Student: Which surface of this actinomycete N-acetyltransferase does the nanobody cover?

Target: MTSQGTEESGTSDVSVTNDEAGQQYTASLDGESVGTAAYERSGDSIVFTHTVVEPAAEGRGVGSALVRHALDEAREQQLTVVPKCQFVAAYIERHPEYQDLTN

Starting nanobody, numbered sequentially along the chain: QVQLQESGGGLVQAGGSLRLSCAASERTFSELIMGWFRQAPGREREFLAQIGSRGERPYYAESVKDRTTISRDNAKNTVYLEMNNLNADDTGIYFCAAAWDFDGDSPDEIDYWGQGTQVTVSS

Predicted starting complex, target first:
Amino acid sequence: MTSQGTEESGTSDVSVTNDEAGQQYTASLDGESVGTAAYERSGDSIVFTHTVVEPAAEGRGVGSALVRHALDEAREQQLTVVPKCQFVAAYIERHPEYQDLTN
Amino acid sequence: QVQLQESGGGLVQAGGSLRLSCAASERTFSELIMGWFRQAPGREREFLAQIGSRGERPYYAESVKDRTTISRDNAKNTVYLEMNNLNADDTGIYFCAAAWDFDGDSPDEIDYWGQGTQVTVSS
Repeated sequence: MTSQGTEESGTSDVSVTNDEAGQQYTASLDGESVGTAAYERSGDSIVFTHTVVEPAAEGRGVGSALVRHALDEAREQQLTVVPKCQFVAAYIERHPEYQDLTN
Repeated sequence: QVQLQESGGGLVQAGGSLRLSCAASERTFSELIMGWFRQAPGREREFLAQIGSRGERPYYAESVKDRTTISRDNAKNTVYLEMNNLNADDTGIYFCAAAWDFDGDSPDEIDYWGQGTQVTVSS
């Protein structure tokens, strides 16, 4: 029970944290913020409203890491996902393992 | 939904050049990573090239990088593929592709596909 408090380090380039005060997930590469996924909580639902990846960080898996982390946490918390963000909606469409979250 | 429409395909002489365009119907084009794939008969869809949302960092499949150029014009919502020195192995259906995040060269990471345009190389 020793390394659960942080996102992956070492072999992964992208780390993701949930900034609950700002209501957004934040992705970092080498200690620099390179993307965010904004959300709004509504009861047992989490509404993903906007996802931004810095253009210089494109093609490095930042957006996928943001969305995967956020959807995994939504599953753990038994939340219903409302993908108003086109990025999140497209991600779920390609990843059937998350489609049950939108019911 | 982003809709993509390829144009510029058809019959091309061996040794000639291919110049394809792909127009997007969606104003979010400038937020998308764009790419090109092709599919020869009986083969899997093969990555050719990709380019970042601002036209930076073009990346090419090793097999075609010496004769291929990808570019984009965000004012026209259009991405282009130019390939020179064509041969019979270049025959196939060429697909425009778009993704919100495109890490690598796998078709599994593509969010939106065009309908494809046939290119046939004759000797």

Tutor: It covers the target's glycine-rich loop, E58 to G61, and nearby helices bearing P55, S64, F87 and R94. Structures and the effects of each replacement are computed, not measured.

Student: The first step is R54→W, where the binder's CDR2 rests against target P55. Does it outperform the start?

Tutor: No, it is predicted to underperform. The variant has no reliable placement on the target, so contacts cannot tell us why.

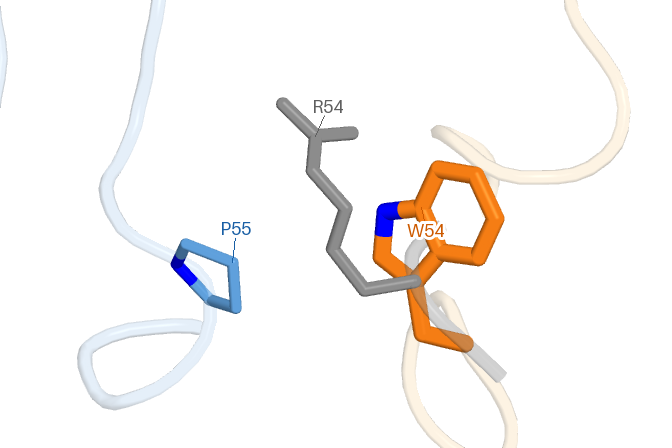
R54→W beside target P55, with the old side chain gray, the new one orange and target residues blue. The close-ups each come from a single predicted structure, whose polar contacts are dashed; the text goes by what most predictions agree on, which may be fewer bonds.

Student: Binder D101, in CDR3, touches target G61, G63 and F87 and hydrogen-bonds to the G63 and S64 backbone and the S64 side chain. What happens with D101→E?

Tutor: Predicted binding decreases, with no dependable pose. The charge is unchanged, so the extra length probably spoils the hydrogen-bond geometry.

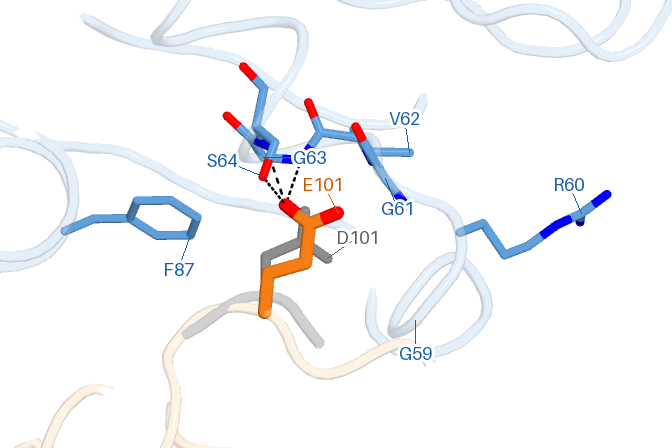
D101→E near target G63, S64 and F87.

Student: Binder I33 touches target E58, R54 meets target P55, and W100 lies against target Q86 and F87. Does binding rise after I33→R + R54→K + W100→G?

Tutor: No, it is predicted to fall steeply, leaving the pose uncertain. Losing the large aromatic ring is one plausible cost among three changes.

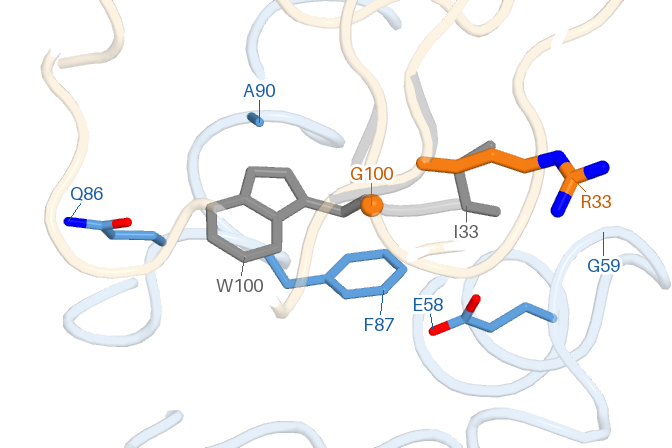
W100→G and I33→R, overlaid on the earlier pose, near target E58, Q86 and F87.

Student: Binder D111 touches target A90 and forms a salt bridge with target R94. Would D101→E + D111→S bind less well?

Tutor: Yes, far less well in the prediction, with no clear pose. It fares worse than D101→E alone, suggesting that the salt bridge matters.

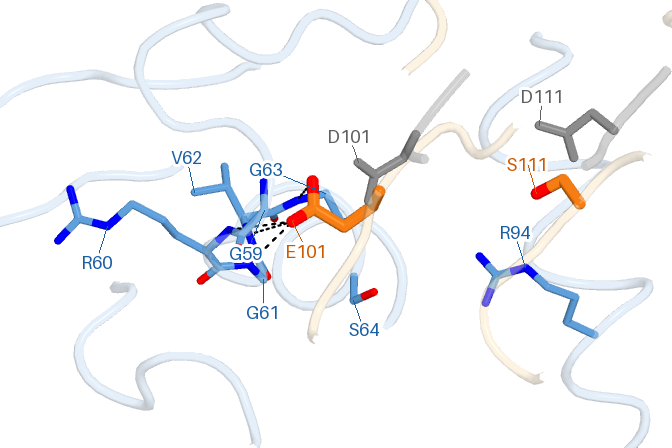
D101→E + D111→S near target S64 and R94.

Student: Binder E26 and I110 graze target Q86 and R94, respectively. Does E26→G + D101→R + I110→Y reduce binding?

Tutor: Yes, modelled binding is reduced and the placement is unreliable. Arginine probably cannot accept D101's hydrogen bonds, though its effect is not isolated.

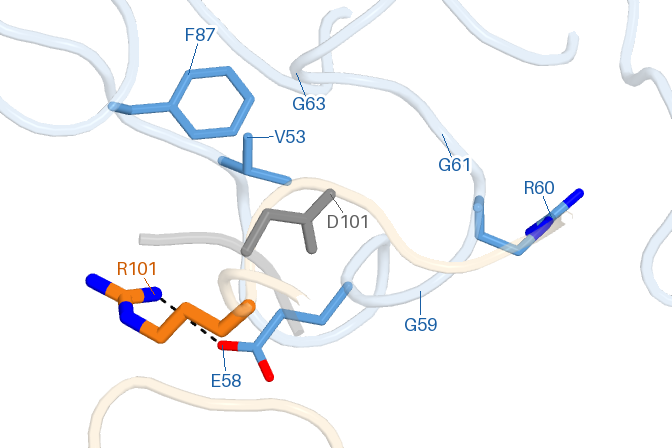
D101→R near target G61, G63 and F87.

Student: Binder S53 hydrogen-bonds to target E58, while binder E31 has no lasting contact. Would E31→H + S53→N + W100→F leave binding unaffected?

Tutor: No, it is expected to drop sharply. No trustworthy pose emerges; disturbed bonds to E58 or a smaller ring against target F87 could contribute.

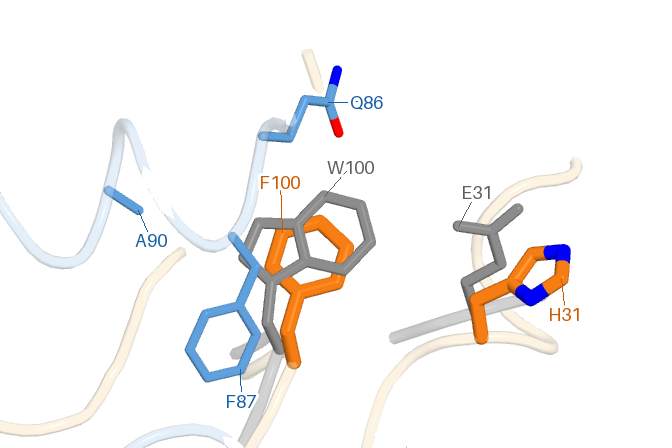
W100→F and E31→H with target Q86, F87 and A90.

Student: Does E26→K + R54→W, at the contacts with target Q86 and P55, beat the start?

Tutor: No, it is predicted to do worse, again without a clear pose. R54→W also loses alone, so it may be responsible.

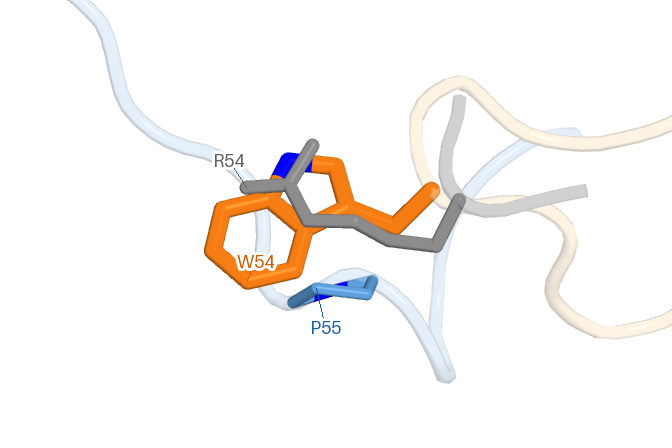
R54→W beside target P55.

Student: Binder D103 lies along target G59, R60 and G61; binder P58 makes no consistent contact. What does P58→T + D103→Q do?

Tutor: Predicted binding increases, and this becomes the incumbent, the design we build on. Q103 touches target G59 and G61 and hydrogen-bonds to the G61 backbone, while T58 still lacks a steady partner. Binder E56 also loses its close approach to the like-charged target E58. Glutamine can both donate and accept hydrogen bonds, which may suit exposed backbone, but neither replacement is tested alone.

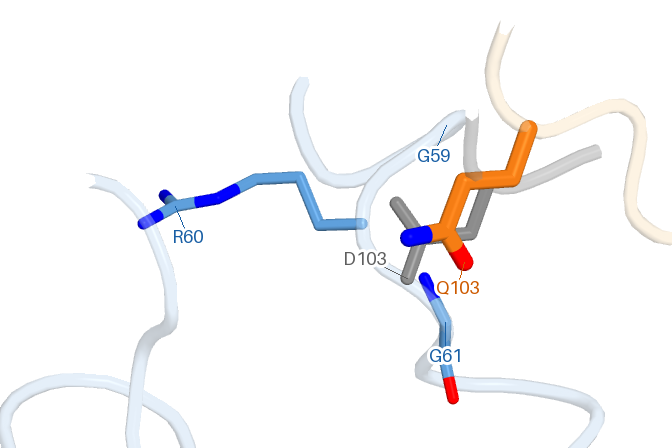
D103→Q beside target G59, R60 and G61.

Student: Binder S53 holds target E58 through both backbone and side chain. Does binding rise after S53→A?

Tutor: No, it falls steeply in the prediction, and the pose becomes uncertain. Alanine removes only the hydroxyl, so that group's hydrogen bond is probably important.

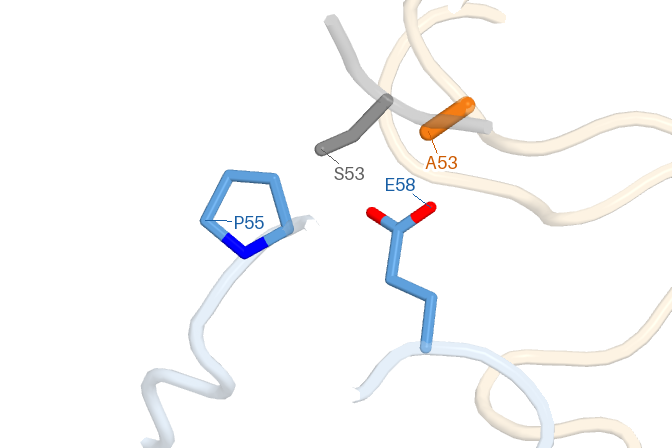
S53→A near target P55 and E58.

Student: I33→V + S53→R + D111→L changes residues contacting target E58, A90 and R94. Would it bind less well than the incumbent?

Tutor: Yes, predicted binding is far weaker, with no reliable placement. Losing both the serine hydroxyl and the salt bridge is a likely reason.

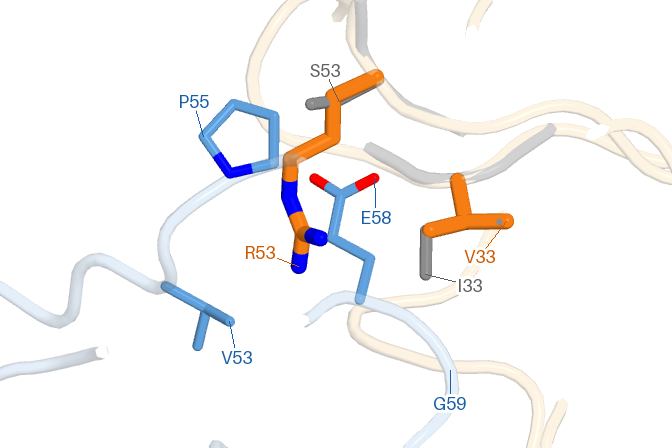
S53→R and I33→V, overlaid on the earlier pose, near target P55 and E58.

Student: Binder E56 brushes target P55 and A56; binder M34 and P107 have no steady contacts. Does M34→L + E56→I + P107→E reduce binding?

Tutor: No, it increases predicted binding, and all three carry forward. I56 rests on target P55, while L34 and E107 make no lasting contact. Binder Q103 gains a hydrogen bond to target S64, and binder R57 meets target R60 despite their like charges. A nonpolar side chain plausibly suits proline better than glutamate does, though the credit cannot be divided.

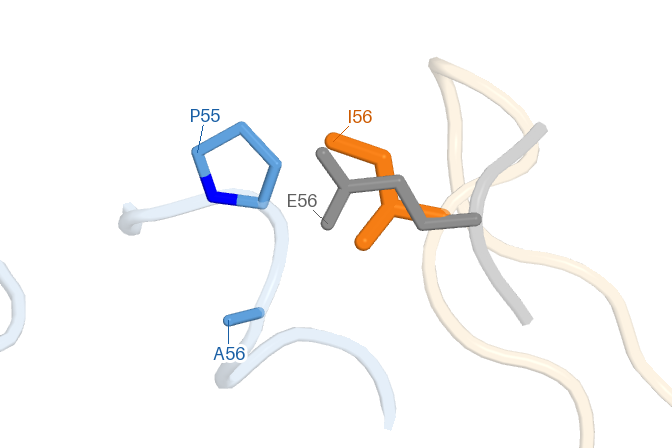
E56→I beside target P55 and A56.

Student: Binder D101 still bonds to target S64, and R54 is the original partner of target P55. Is binding unaffected by R54→T + D101→V?

Tutor: No, a large drop is predicted, without a dependable pose. Valine's side chain cannot hydrogen-bond, which probably contributes.

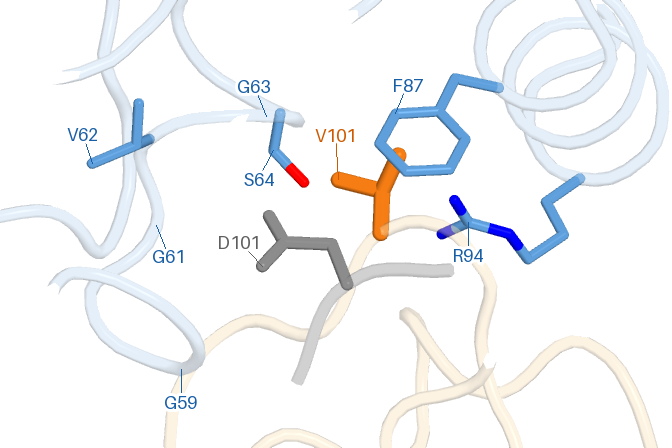
D101→V near target G63, S64 and F87.

Student: Binder I56 now touches target P55. Does I56→V outperform the incumbent?

Tutor: Yes, it is predicted to, and it is kept. V56 contacts both target P55 and A56. Binder R57 reaches target A56 and binder Y59 reaches target G10, although binder E109 loses some packing against target R94. The smaller side chain may let CDR2 settle closer.

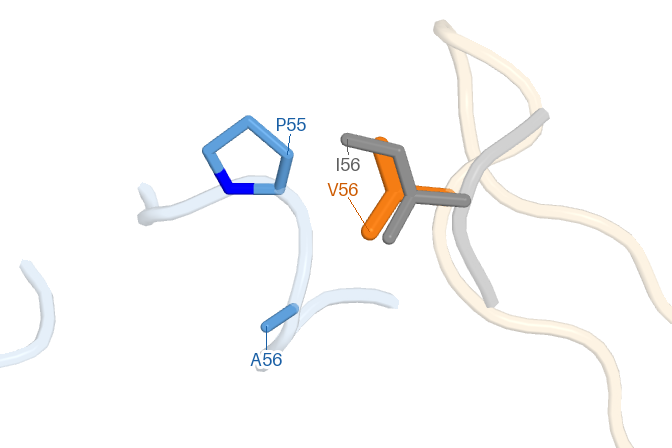
I56→V beside target P55 and A56.

Student: Binder G52 skims target E58. What happens with G52→A + D101→Y, which also changes the aspartate at target S64?

Tutor: Computed binding decreases greatly, and the placement is unclear. Tyrosine is probably too bulky for that site, though alanine may also cost something.

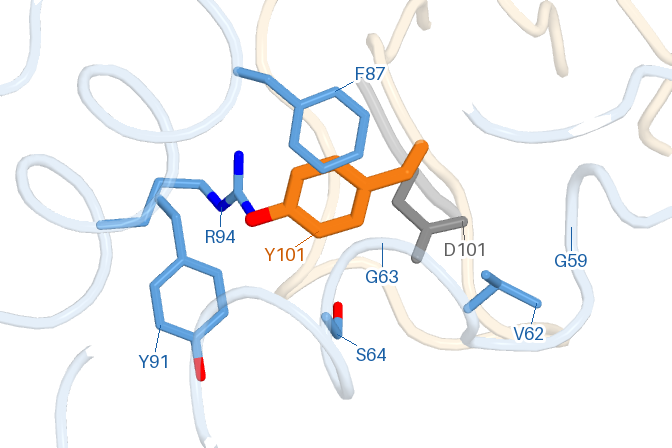
D101→Y near target S64, F87 and Y91.

Student: Binder Q103 hydrogen-bonds to target S64. Does binding rise after Q103→T?

Tutor: No, it is predicted to fall sharply. T103 touches target G61 without the S64 bond, and the pose shifts, separating binder Q50 from target G59 and binder Y59 from target G10. Threonine seems too short to stand in for glutamine.

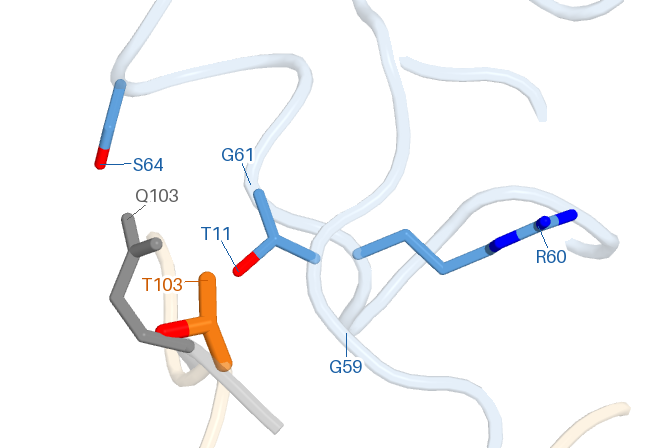
Q103→T near target G59, G61 and S64.

Student: I33→Y + W100→M + D101→K replaces partners of target E58, F87 and S64. Would it bind less well?

Tutor: Yes, far less well by prediction, with no credible pose. Several central contacts change together, so none can be singled out.

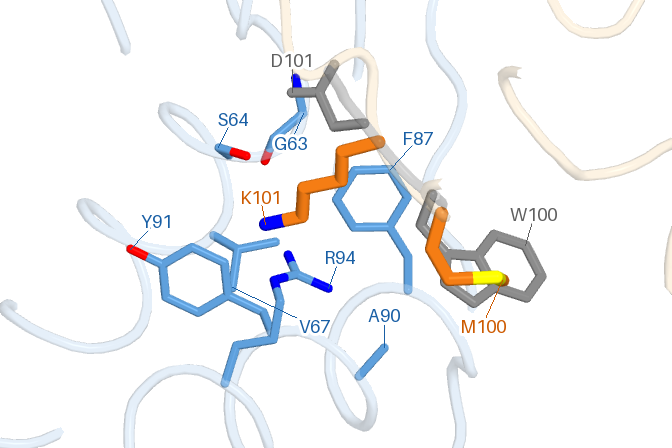
D101→K and W100→M, overlaid on the earlier pose, near target S64, F87 and A90.

Student: Binder R57 forms a salt bridge with target E8, bonds to the target's E58 backbone and touches its A56 and R60. Does R57→F reduce binding?

Tutor: Yes, predicted binding is much reduced. F57 lies against target E58 and G59, but binder Q50 loses target G59 and binder V56 loses target P55. Arginine's polar contacts apparently outweigh any repulsion from R60.

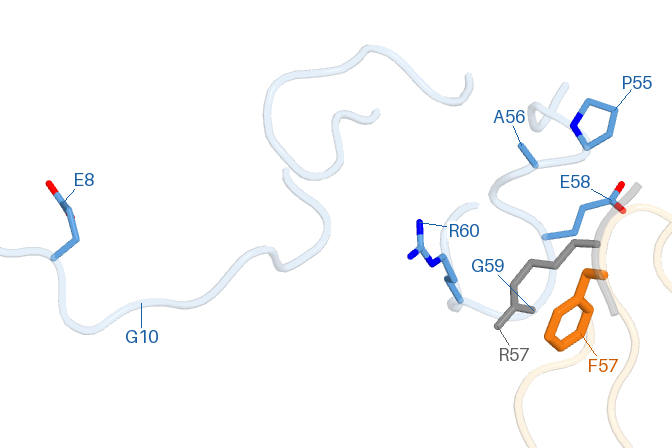
R57→F near target E8, E58, G59 and R60.

Student: Binder F102 rests on target G59 and pairs backbone to backbone with target G61; binder G104 pairs likewise with target G10 and G59. Would F102→H + G104→A leave binding unchanged?

Tutor: No, it is expected to drop. The binder shifts, H102 only grazes the target, and A104 keeps the G59 bond but not the G10 bond. CDR2 trades some hydrogen bonds for others. Poorer ring packing or lost glycine flexibility could be responsible.

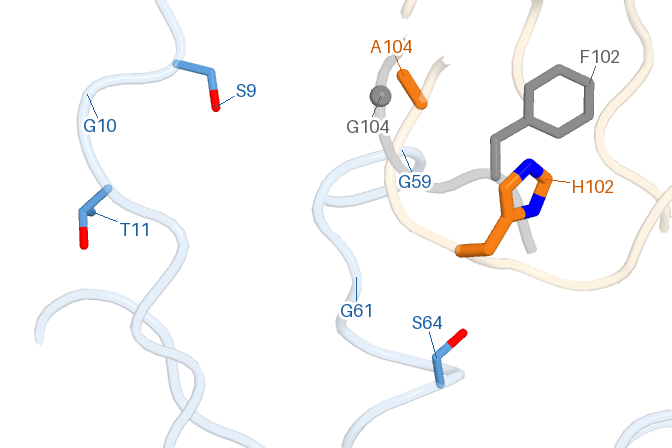
F102→H + G104→A near target G10, G59 and G61.

Student: Binder V56 touches target P55 and A56, Y59 touches target G10, and D111 pairs with target R94. Does the step V56→I + Y59→W + D111→F beat the incumbent?

Tutor: No, it is predicted to do far worse. I56 keeps its partners, W59 moves to target E58 and G59, and F111 touches target A90 and R94 without a salt bridge. The lost charge and added bulk may explain the accompanying shift in pose.

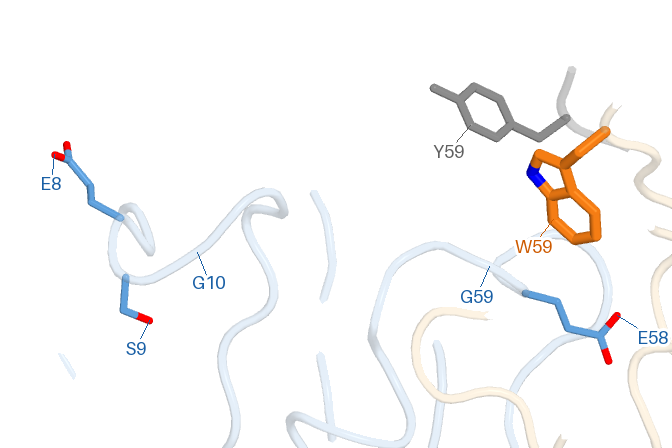
Y59→W near target G10, E58 and G59.

Student: Which design is best overall?

Tutor: The one carrying M34→L + E56→V + P58→T + D103→Q + P107→E. It is predicted to bind far better than the start, with a confidently modelled interface.

Final sequence: QVQLQESGGGLVQAGGSLRLSCAASERTFSELILGWFRQAPGREREFLAQIGSRGVRTYYAESVKDRTTISRDNAKNTVYLEMNNLNADDTGIYFCAAAWDFQGDSEDEIDYWGQGTQVTVSS

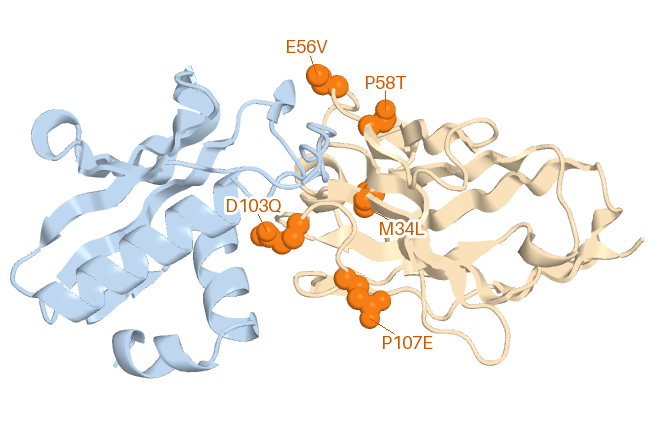
The final complex, with the target pale blue, the binder pale orange and side chains that differ from the start as orange spheres.

Student: What does this target want from a binder?

Tutor: The predictions favor precisely sized polar side chains: binder S53 for target E58, and binder D101 and Q103 around target S64. They favor complementary charges, with binder R57 facing target E8 and binder E109 and D111 facing target R94. Small, nonpolar V56 suits target P55 and A56.

The favored binder also keeps I33 against target E58, W100 against target F87, and Q50, F102 and G104 bonded to the target's glycine backbones, though none of these is tested alone. The predictions argue against lengthening D101, shortening Q103, removing the S53 hydroxyl, or putting aromatic rings at binder positions 54 and 57.